The target was an acyl carrier protein from Arcobacteraceae, a member of a family of small helical proteins that carry growing acyl chains during biosynthesis.

Target sequence: MENVDKRVLKVLKSINSIGNFENSNNFLVDGLVDSLDIIRLITLLETEFEISINALDIVPENFDSINSIIKLINSKN

The site considered here lay around the N-terminal and C-terminal helices and neighbouring loops, and mixed hydrophobic, polar and charged side chains. The binder was an antibody Fv with a heavy chain (HC) and a light chain (LC).

Starting binder: VH: QVQLKQSGPGLVQPSQSLSITCTVSGFSLTSYGIHWVRQSPGKGLEWLGVIESNGNTDYNTPFTSRLSINKDNSKSQVFFKMNSLQSNDTAIYYCARTKSKNNDYLAYWGQGTLVTVSA VL: DILLTQSPVILSVSPGERVSFSCRASQSILILLHWYQQRTNGSPRLLIKYASDSVDGIPSRFSGSGSGTDFTLSINSVESEDIADYYCQQSSSDQDTFGAGTKLELK

Here is the predicted structure of the unmutated complex.
Amino acid sequence: MENVDKRVLKVLKSINSIGNFENSNNFLVDGLVDSLDIIRLITLLETEFEISINALDIVPENFDSINSIIKLINSKN
Amino acid sequence: QVQLKQSGPGLVQPSQSLSITCTVSGFSLTSYGIHWVRQSPGKGLEWLGVIESNGNTDYNTPFTSRLSINKDNSKSQVFFKMNSLQSNDTAIYYCARTKSKNNDYLAYWGQGTLVTVSA
Amino acid sequence: DILLTQSPVILSVSPGERVSFSCRASQSILILLHWYQQRTNGSPRLLIKYASDSVDGIPSRFSGSGSGTDFTLSINSVESEDIADYYCQQSSSDQDTFGAGTKLELK
Repeated sequence: MENVDKRVLKVLKSINSIGNFENSNNFLVDGLVDSLDIIRLITLLETEFEISINALDIVPENFDSINSIIKLINSKN
Repeated sequence: QVQLKQSGPGLVQPSQSLSITCTVSGFSLTSYGIHWVRQSPGKGLEWLGVIESNGNTDYNTPFTSRLSINKDNSKSQVFFKMNSLQSNDTAIYYCARTKSKNNDYLAYWGQGTLVTVSA
Repeated sequence: DILLTQSPVILSVSPGERVSFSCRASQSILILLHWYQQRTNGSPRLLIKYASDSVDGIPSRFSGSGSGTDFTLSINSVESEDIADYYCQQSSSDQDTFGAGTKLELK
């Protein structure tokens, strides 16, 4: 049983290996990812967590922090 | 429905071993890990360890030398064994399961097993 | 190890009052903080998951808030059936830990 926060961080670091995601409240505002990175992030999260992220979930608020991503993943269980 | 049922209460003499069986239903032990938690007057709720779906175990550091958790996936049983009991090991012992396969909250709890270590 | 500090140790309130339980973590655990109720002679019962998410079957008077290191469980109007011990639990580290609990009692 792996910690969900560590798995999310691993995915984020695969997109931006030097990003300080742990201390960010908004990845887009802080420049850690851009809008094209969000598309890649969705695919990586679907693969890592074996979930389906549908079109209604694709809003910036669901992907702009580790907390938002954890909440999204938990809603797909 | 997910259920965890534990073997009944025990009276254990000092230095002897404790054994508790947790029998599960409504899910497979190949899909979910089983956590063990005890509750005592002195320390409240205390996480003891986990046996993961793949059979790997992780024990809380103070218990690594005397705790052994095993399972039989085909019988849906988890076996908790703790050696060298002392009076401060008197507690209610629980088996529990998370809702998801992530390390998260413990949604399903056994009924508890009261273990008394005689003075 | 991540230490969870719950305060106060005992809350004494009258029925209908609003109460709040505090849980502080020794390091950030994001939202990986869960709340449990335990009535006398009962097993722990999950109340709130992921700091603030509701749990099916739990009365709406229970709510949770916080992230990072500071977390709060609230009951907006205490009922007599709420007399119990309340525990926080973190799931951020490899080894789960619980707070020492807060006892809720009626005046």

Numbering is sequential along each chain, and residues without an HC or LC label belong to the target. All structures and binding outcomes described here were computational predictions, not measurements. Each step was made on the best design so far, called the baseline. The first baseline had no reliably modelled position on the target.

## Step 1: LC 52 and 94

The variant carried LC Ser52→Trp in CDR-L2 and LC Asp94→Arg in CDR-L3, and the predicted verdict was an impaired binder. One substitution added a bulky ring and the other reversed a charge. Neither design settled convincingly on the target, so no contacts could explain the decline. The baseline was kept.

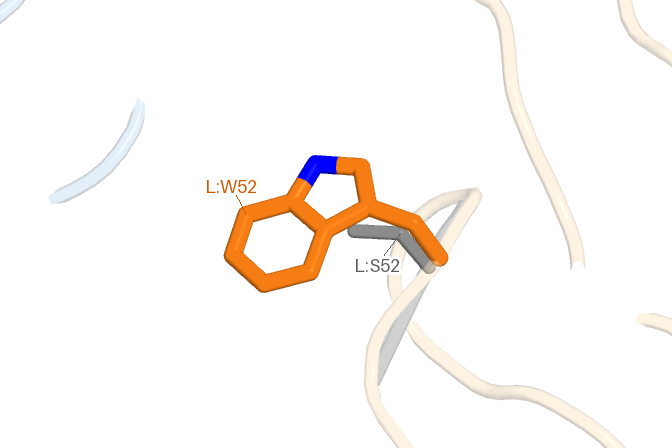
LC Ser52→Trp, with the old binder overlaid on the new pose and no target residue near enough to draw; close-ups show old side chains in gray, new ones in orange and target residues in blue. Each close-up shows one of several predicted models, with close polar atoms joined by dashes; a bond that most other predictions lack is treated as absent in the text.

## Step 2: LC 32 and 94

With LC Leu32→Met in CDR-L1 and LC Asp94→Ser, the variant was predicted to bind far more strongly than the baseline. A well-defined complex emerged, in which LC Met32 lay against Asp5 and Ile70 while LC Ser94 only grazed Asn3. Flexible, unbranched methionine may have fitted between the two helices more easily than leucine, although the loss of a negative charge could also have helped. Both substitutions were carried forward.

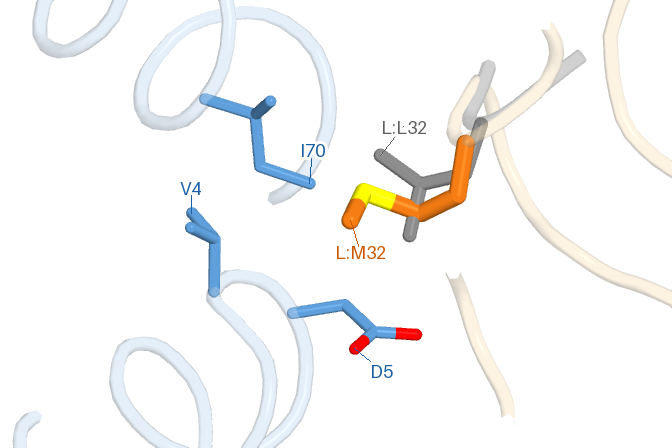
LC Leu32→Met with target Val4, Asp5 and Ile70.

## Step 3: HC 105 and LC 53

On introducing HC Tyr105→Leu in CDR-H3 and LC Asp53→Gln in CDR-L2, predicted binding went down sharply, and the defined pose was lost. HC Tyr105 had only skimmed Asn74, but LC Asp53 had formed a salt bridge with Lys71 and a hydrogen bond to Asn74. Neutral glutamine cannot supply that charge pairing, a plausible though unisolated cause. The baseline stood.

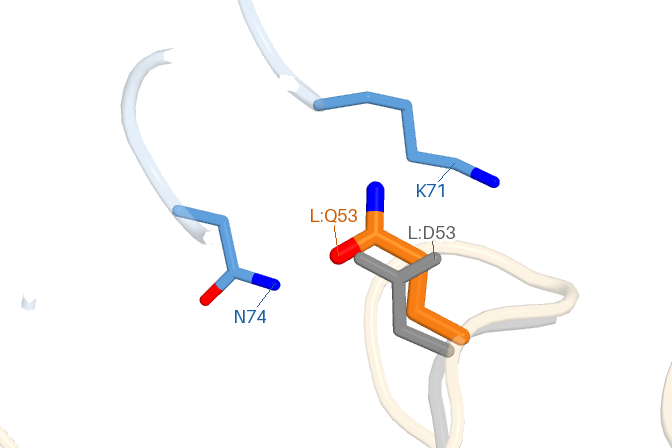
LC Asp53→Gln, overlaid on the earlier pose, with target Lys71 and Asn74.

## Step 4: LC 32 and 92

LC Met32→Arg with LC Ser92→Asn in CDR-L3 was a large loss for predicted binding. LC Met32 had rested on Asp5 and Ile70, and LC Ser92 had hydrogen-bonded to Asp5 and Lys6 through its side chain and to Asn3 and Lys6 through its backbone. The variant could no longer be placed reliably. A charge beside hydrophobic Ile70, or a larger group in the serine's polar network, may have been responsible. Neither substitution was kept.

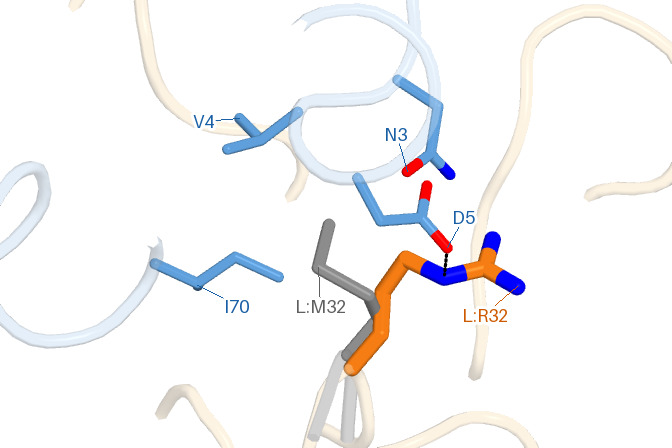
LC Met32→Arg with target Asn3, Val4, Asp5 and Ile70.

## Step 5: LC 31 and 50

The variant with LC Ile31→Val in CDR-L1 and LC Tyr50→Phe in CDR-L2 was expected to show weaker binding than the baseline. LC residue 31 still met Asn67, Ile70 and Lys71, and LC residue 50 still met Ile70 and Asn74. The substitutions trimmed a methyl and a hydroxyl group, respectively, but the unchanged contacts left the decline unexplained. The baseline was retained.

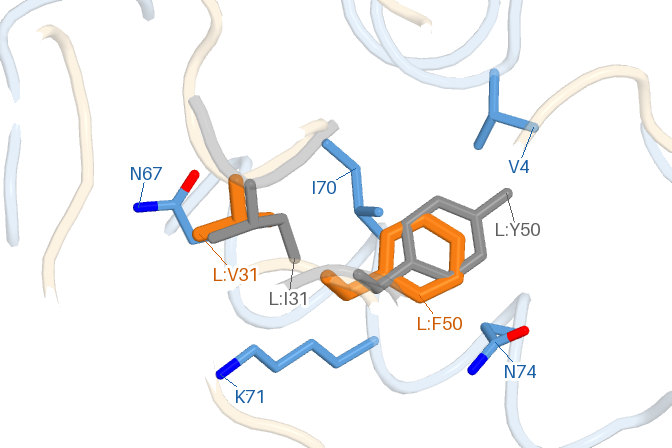
LC Ile31→Val and LC Tyr50→Phe with target Val4, Asn67, Ile70, Lys71 and Asn74.

## Step 6: HC 102 and LC 53

For HC Asn102→Leu in CDR-H3 with LC Asp53→Gly, the computed verdict was a severely impaired binder, lacking a dependable pose. HC Asn102 had contacted Val4 and hydrogen-bonded to Arg7, a bond that leucine's side chain cannot make. Glycine removed the carboxylate that paired with Lys71. The result echoed step 3, though again an HC substitution could have contributed. Both were discarded.

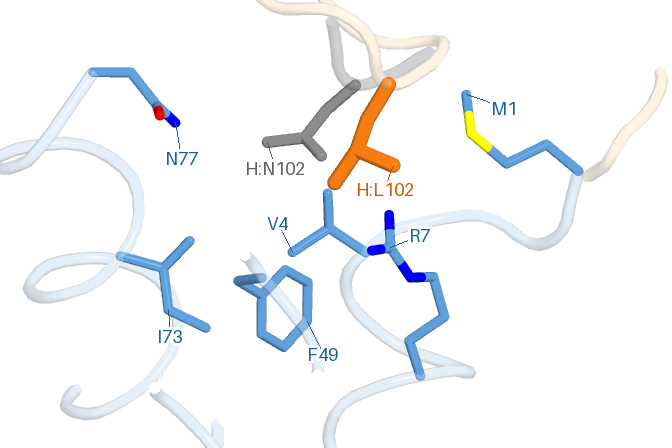
HC Asn102→Leu, overlaid on the earlier pose, with target Met1, Val4, Arg7, Phe49, Ile73 and Asn77.

## Step 7: LC 31 and 94

When LC Ile31→Val was assessed with LC Ser94→Asp, the variant was modelled as binding less strongly than the baseline, which was kept. LC Val31 retained the isoleucine's partners, and LC Asp94, like serine, just reached Asn3. Together with step 5, this hinted that the larger isoleucine covered the helix better. The complex also persisted with the original aspartate restored, suggesting that LC Met32 had been the main source of the defined pose in step 2.

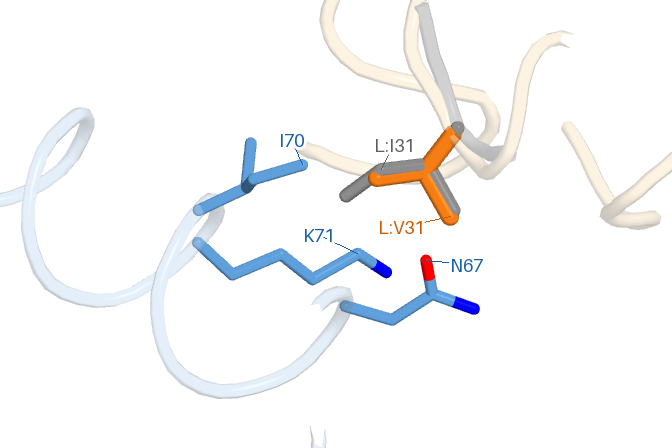
LC Ile31→Val with target Asn67, Ile70 and Lys71.

## Step 8: LC 91 and 94

With LC Ser91→Met and LC Ser94→Pro, both in CDR-L3, predicted binding went down. The backbone hydrogen bond from LC residue 91 to Asn3 survived, and LC residue 94 remained at the fringe of Asn3. The contacts thus offered no explanation, although added bulk or proline's rigidity might have strained the loop. The baseline was unchanged.

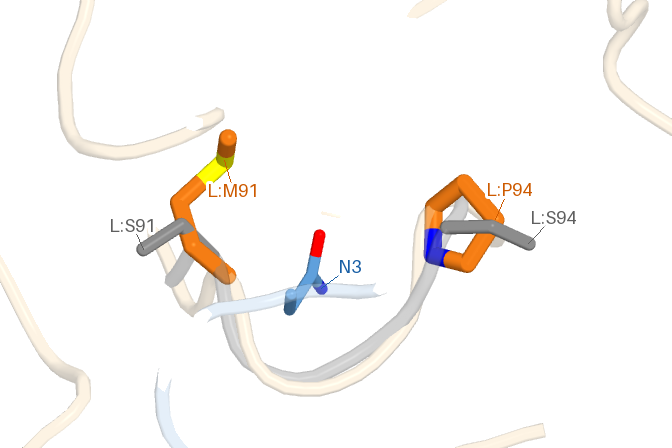
LC Ser91→Met and LC Ser94→Pro with target Asn3.

## Step 9: LC 30 and 50

LC Leu30→Tyr in CDR-L1 with LC Tyr50→Leu was a gain for predicted binding. LC Leu30 had only brushed Asp5, Ile66 and Asn67, whereas the tyrosine lay firmly against Asp5 and Ile66, probably because its broad ring reached further. LC Leu50 preserved the contacts with Ile70 and Asn74 using a smaller side chain.

Elsewhere, HC Asn102 gained contact with Ile73 but lost its hydrogen bond to Arg7. Asn74 lost its contact with LC Lys49 and its hydrogen bond with LC Asp53. The variant became the baseline.

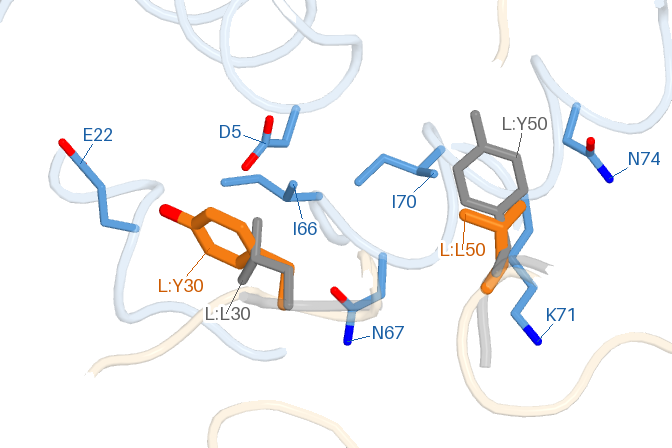
LC Leu30→Tyr and LC Tyr50→Leu with target Asp5, Glu22, Ile66, Asn67, Ile70, Lys71 and Asn74.

## Step 10: HC 100 and LC 91

The combination of HC Ser100→Arg in CDR-H3 and LC Ser91→Thr was expected to bind more weakly than the baseline. Arginine kept the serine's contact with Asn77 and added hydrogen bonds to the backbone of Asn74 and Asn77, while LC Thr91 kept its backbone bond to Asn3. However, HC Glu52 and HC Asp104 lost hydrogen bonds to the backbone of Met1 and Val4, respectively. Gains at the target's C-terminus may have come at the expense of its N-terminus, and the variant was set aside.

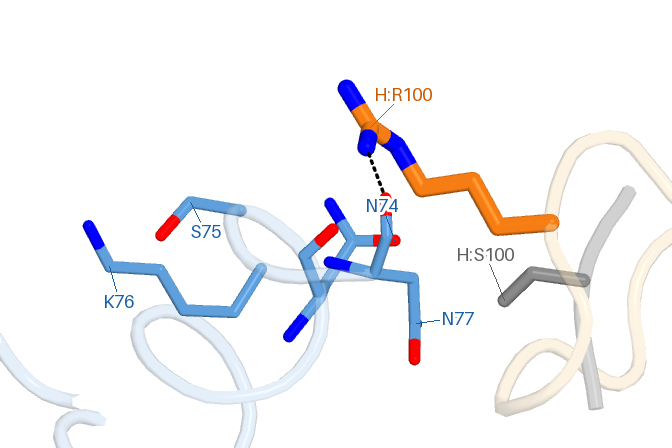
HC Ser100→Arg with target Asn74, Ser75, Lys76 and Asn77.

## Step 11: HC 105 and LC 30

For HC Tyr105→Phe with LC Tyr30→Ser, the predicted verdict was a greatly impaired binder. In this baseline HC Tyr105 hydrogen-bonded to Asn74, which phenylalanine, lacking the hydroxyl, scarcely reached. LC Ser30 replaced the ring's packing against Asp5 and Ile66 with glancing contacts to Asp5, Asn67 and Ile70. Either loss could have mattered, and both tyrosines were retained.

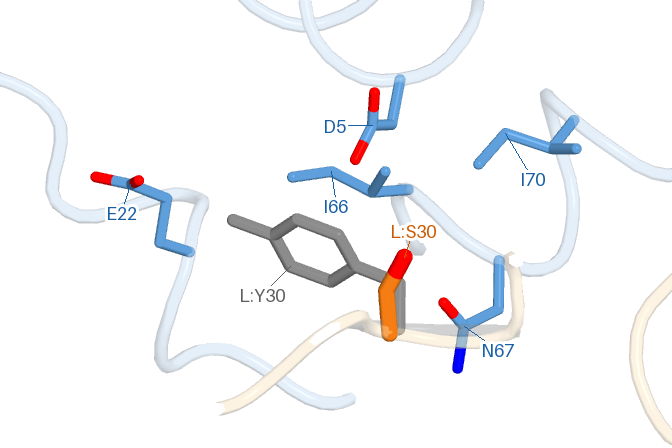
LC Tyr30→Ser with target Asp5, Glu22, Ile66, Asn67 and Ile70.

## Step 12: LC 30 and 92

Assessed together, LC Tyr30→Leu and LC Ser92→Ala gave a variant predicted to bind far less strongly than the baseline. Leucine again made only marginal contact with Asp5, Ile66 and Asn67. Alanine kept the backbone bond to Lys6 but lost the serine's side-chain bonds to Asp5 and Lys6. This was consistent with a need for a ring at LC 30, a small hydroxyl at LC 92, or both. The baseline stood.

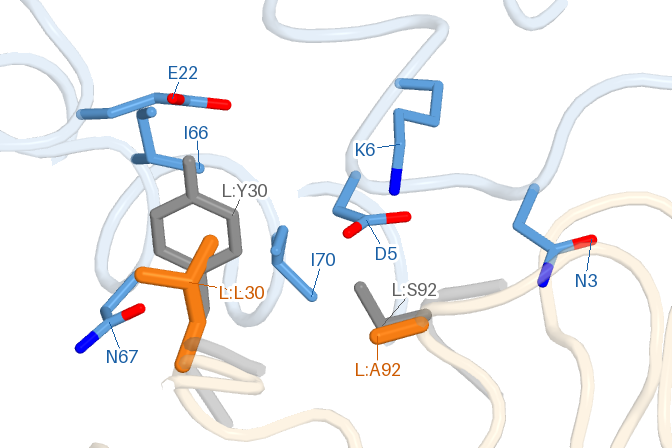
LC Tyr30→Leu and LC Ser92→Ala with target Asn3, Asp5, Lys6, Glu22, Ile66, Asn67 and Ile70.

## Step 13: LC 91 and 93

On introducing LC Ser91→Asn and LC Ser93→Leu in CDR-L3, predicted binding went up. Both serines had bonded to Asn3 through their backbones, and both replacements still did. LC Leu93 added main-chain bonds to Asp5 and to the backbone of Asn3, and its side chain leaned on Lys6, whose long aliphatic stem suits a hydrophobic partner.

Framework residue HC Trp47 and HC Asp58 in CDR-H2 closed against Met1, with the aspartate also bonding to its backbone. These gains apparently outweighed the loss of the HC Glu52 bond to Met1, the HC Asp104 bond to Val4 and the HC Asn102 contact with Ile73. Both substitutions entered the baseline.

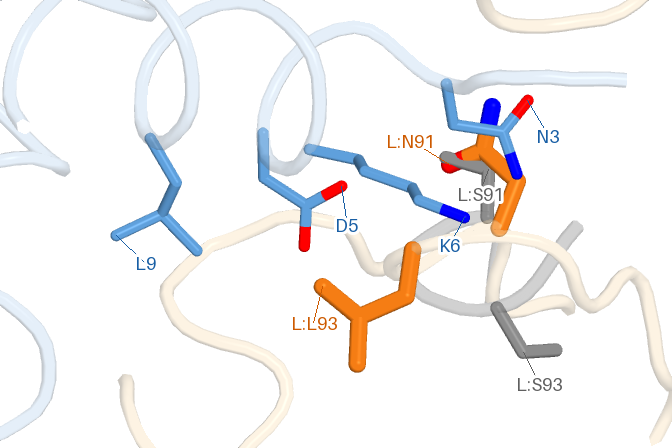
LC Ser93→Leu and LC Ser91→Asn, with the old binder overlaid on the new pose, beside target Asn3, Asp5, Lys6 and Leu9.

## Step 14: HC 52 and LC 30

HC Glu52→Met in CDR-H2 with LC Tyr30→Phe was about neutral for predicted binding. The glutamate had only grazed Met1, and methionine found no lasting partner. LC Phe30 kept the tyrosine's contacts with Asp5, Glu22 and Ile66 and added Leu9, suggesting that the ring mattered more than its hydroxyl. HC His35 gained contact with Met1, while HC Ser100 lost a hydrogen bond to Asn77. The baseline was not replaced.

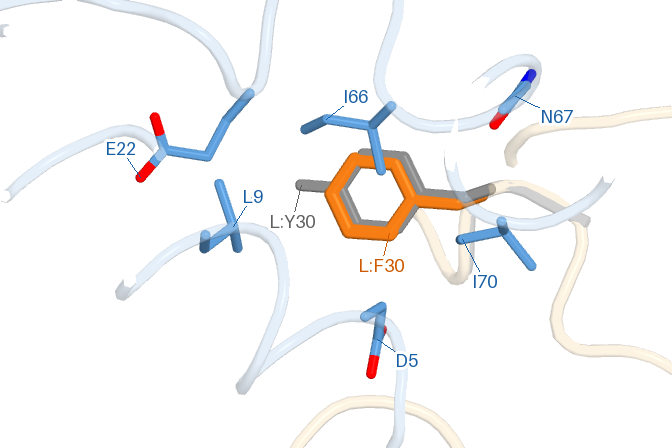
LC Tyr30→Phe with target Asp5, Leu9, Glu22, Ile66, Asn67 and Ile70.

## Step 15: LC 50 and 53

The variant with LC Leu50→Phe and LC Asp53→Asn was expected to show far weaker binding than the baseline. Phenylalanine still covered Ile70 and Asn74, but asparagine, close to aspartate in shape yet uncharged, lost Lys71 and only skirted Asn74. This again pointed to the salt bridge, although the ring may have contributed. HC Asp58 also released Met1 as HC Glu52 moved against it, and HC Ser100 lost its bond to Asn77. Neither substitution was adopted.

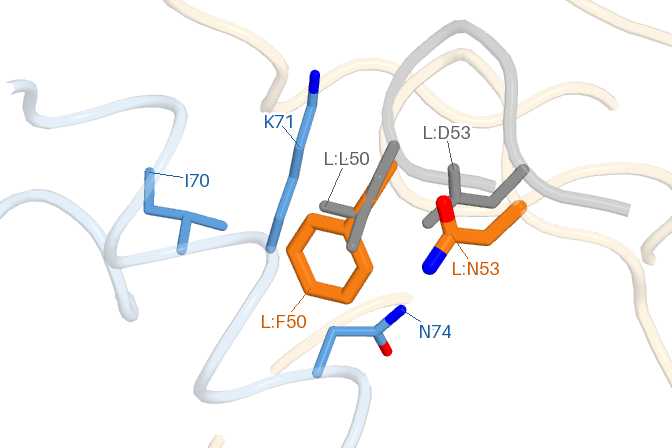
LC Leu50→Phe and LC Asp53→Asn with target Ile70, Lys71 and Asn74.

## Step 16: LC 50 and 93

For LC Leu50→Pro with LC Leu93→Gln, the modelled verdict was a much poorer binder. The short proline ring lost Ile70 and scarcely met Asn74. Glutamine preserved the backbone bonds to Asn3 and Asp5 but no longer rested on Lys6. HC Trp47 and HC Asp58 ceased to pack against Met1, and HC Tyr105 lost its bond to Asn74. Reduced hydrophobic contact from both loops was a likely cause, and the baseline was kept.

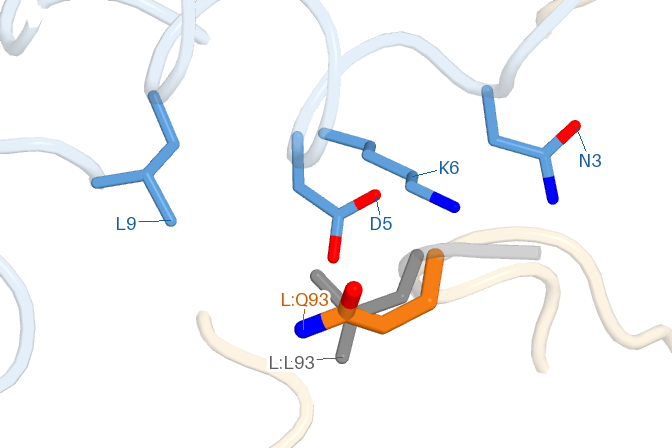
LC Leu93→Gln with target Asn3, Asp5, Lys6 and Leu9.

## Resulting design and target preferences

The best design came from step 13. It carried LC Leu30→Tyr, Leu32→Met, Tyr50→Leu, Ser91→Asn, Ser93→Leu and Asp94→Ser with an unchanged HC. It had a confidently modelled interface and was predicted to bind far better than the starting binder.

Final binder: VH: QVQLKQSGPGLVQPSQSLSITCTVSGFSLTSYGIHWVRQSPGKGLEWLGVIESNGNTDYNTPFTSRLSINKDNSKSQVFFKMNSLQSNDTAIYYCARTKSKNNDYLAYWGQGTLVTVSA VL: DILLTQSPVILSVSPGERVSFSCRASQSIYIMLHWYQQRTNGSPRLLIKLASDSVDGIPSRFSGSGSGTDFTLSINSVESEDIADYYCQQNSLSQDTFGAGTKLELK

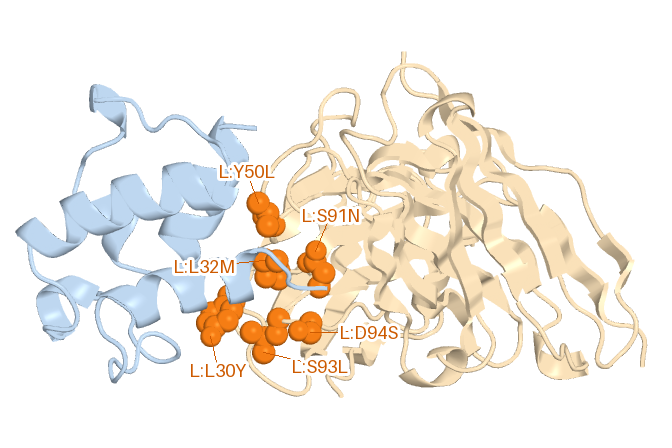
The whole final complex, with the target in pale blue, the binder in pale orange and side chains that differ from the start as orange spheres.

Because substitutions came in pairs, preferences at single positions remain inferences. The predictions favored hydrophobic cover around Ile66 and Ile70: an aromatic ring at LC 30, isoleucine at LC 31, methionine at LC 32 and leucine at LC 50. Beside this patch they favored aspartate at LC 53, paired with Lys71.

At the target's N-terminus, they favored a CDR-L3 backbone bonded to Asn3, serine at LC 92 facing Asp5, and leucine at LC 93 against Lys6. LC Ser94 bonded to Lys6 and the Met1 backbone in the final model, while HC Trp47 and HC Asp58 flanked Met1. Towards the C-terminus, the favored HC side chains were hydrogen-bond partners: HC Tyr105 for Asn74, HC Ser100 for Asn77, and HC Asn102 for Asn77 and the Phe49 backbone.

The predictions disfavored variants that neutralized LC 53, put a charge at LC 32, shrank LC 30 or 31, placed phenylalanine or proline at LC 50, or removed the hydroxyl at LC 92 or HC 105. They also disfavored trading contacts at one end of the site for new hydrogen bonds at the other.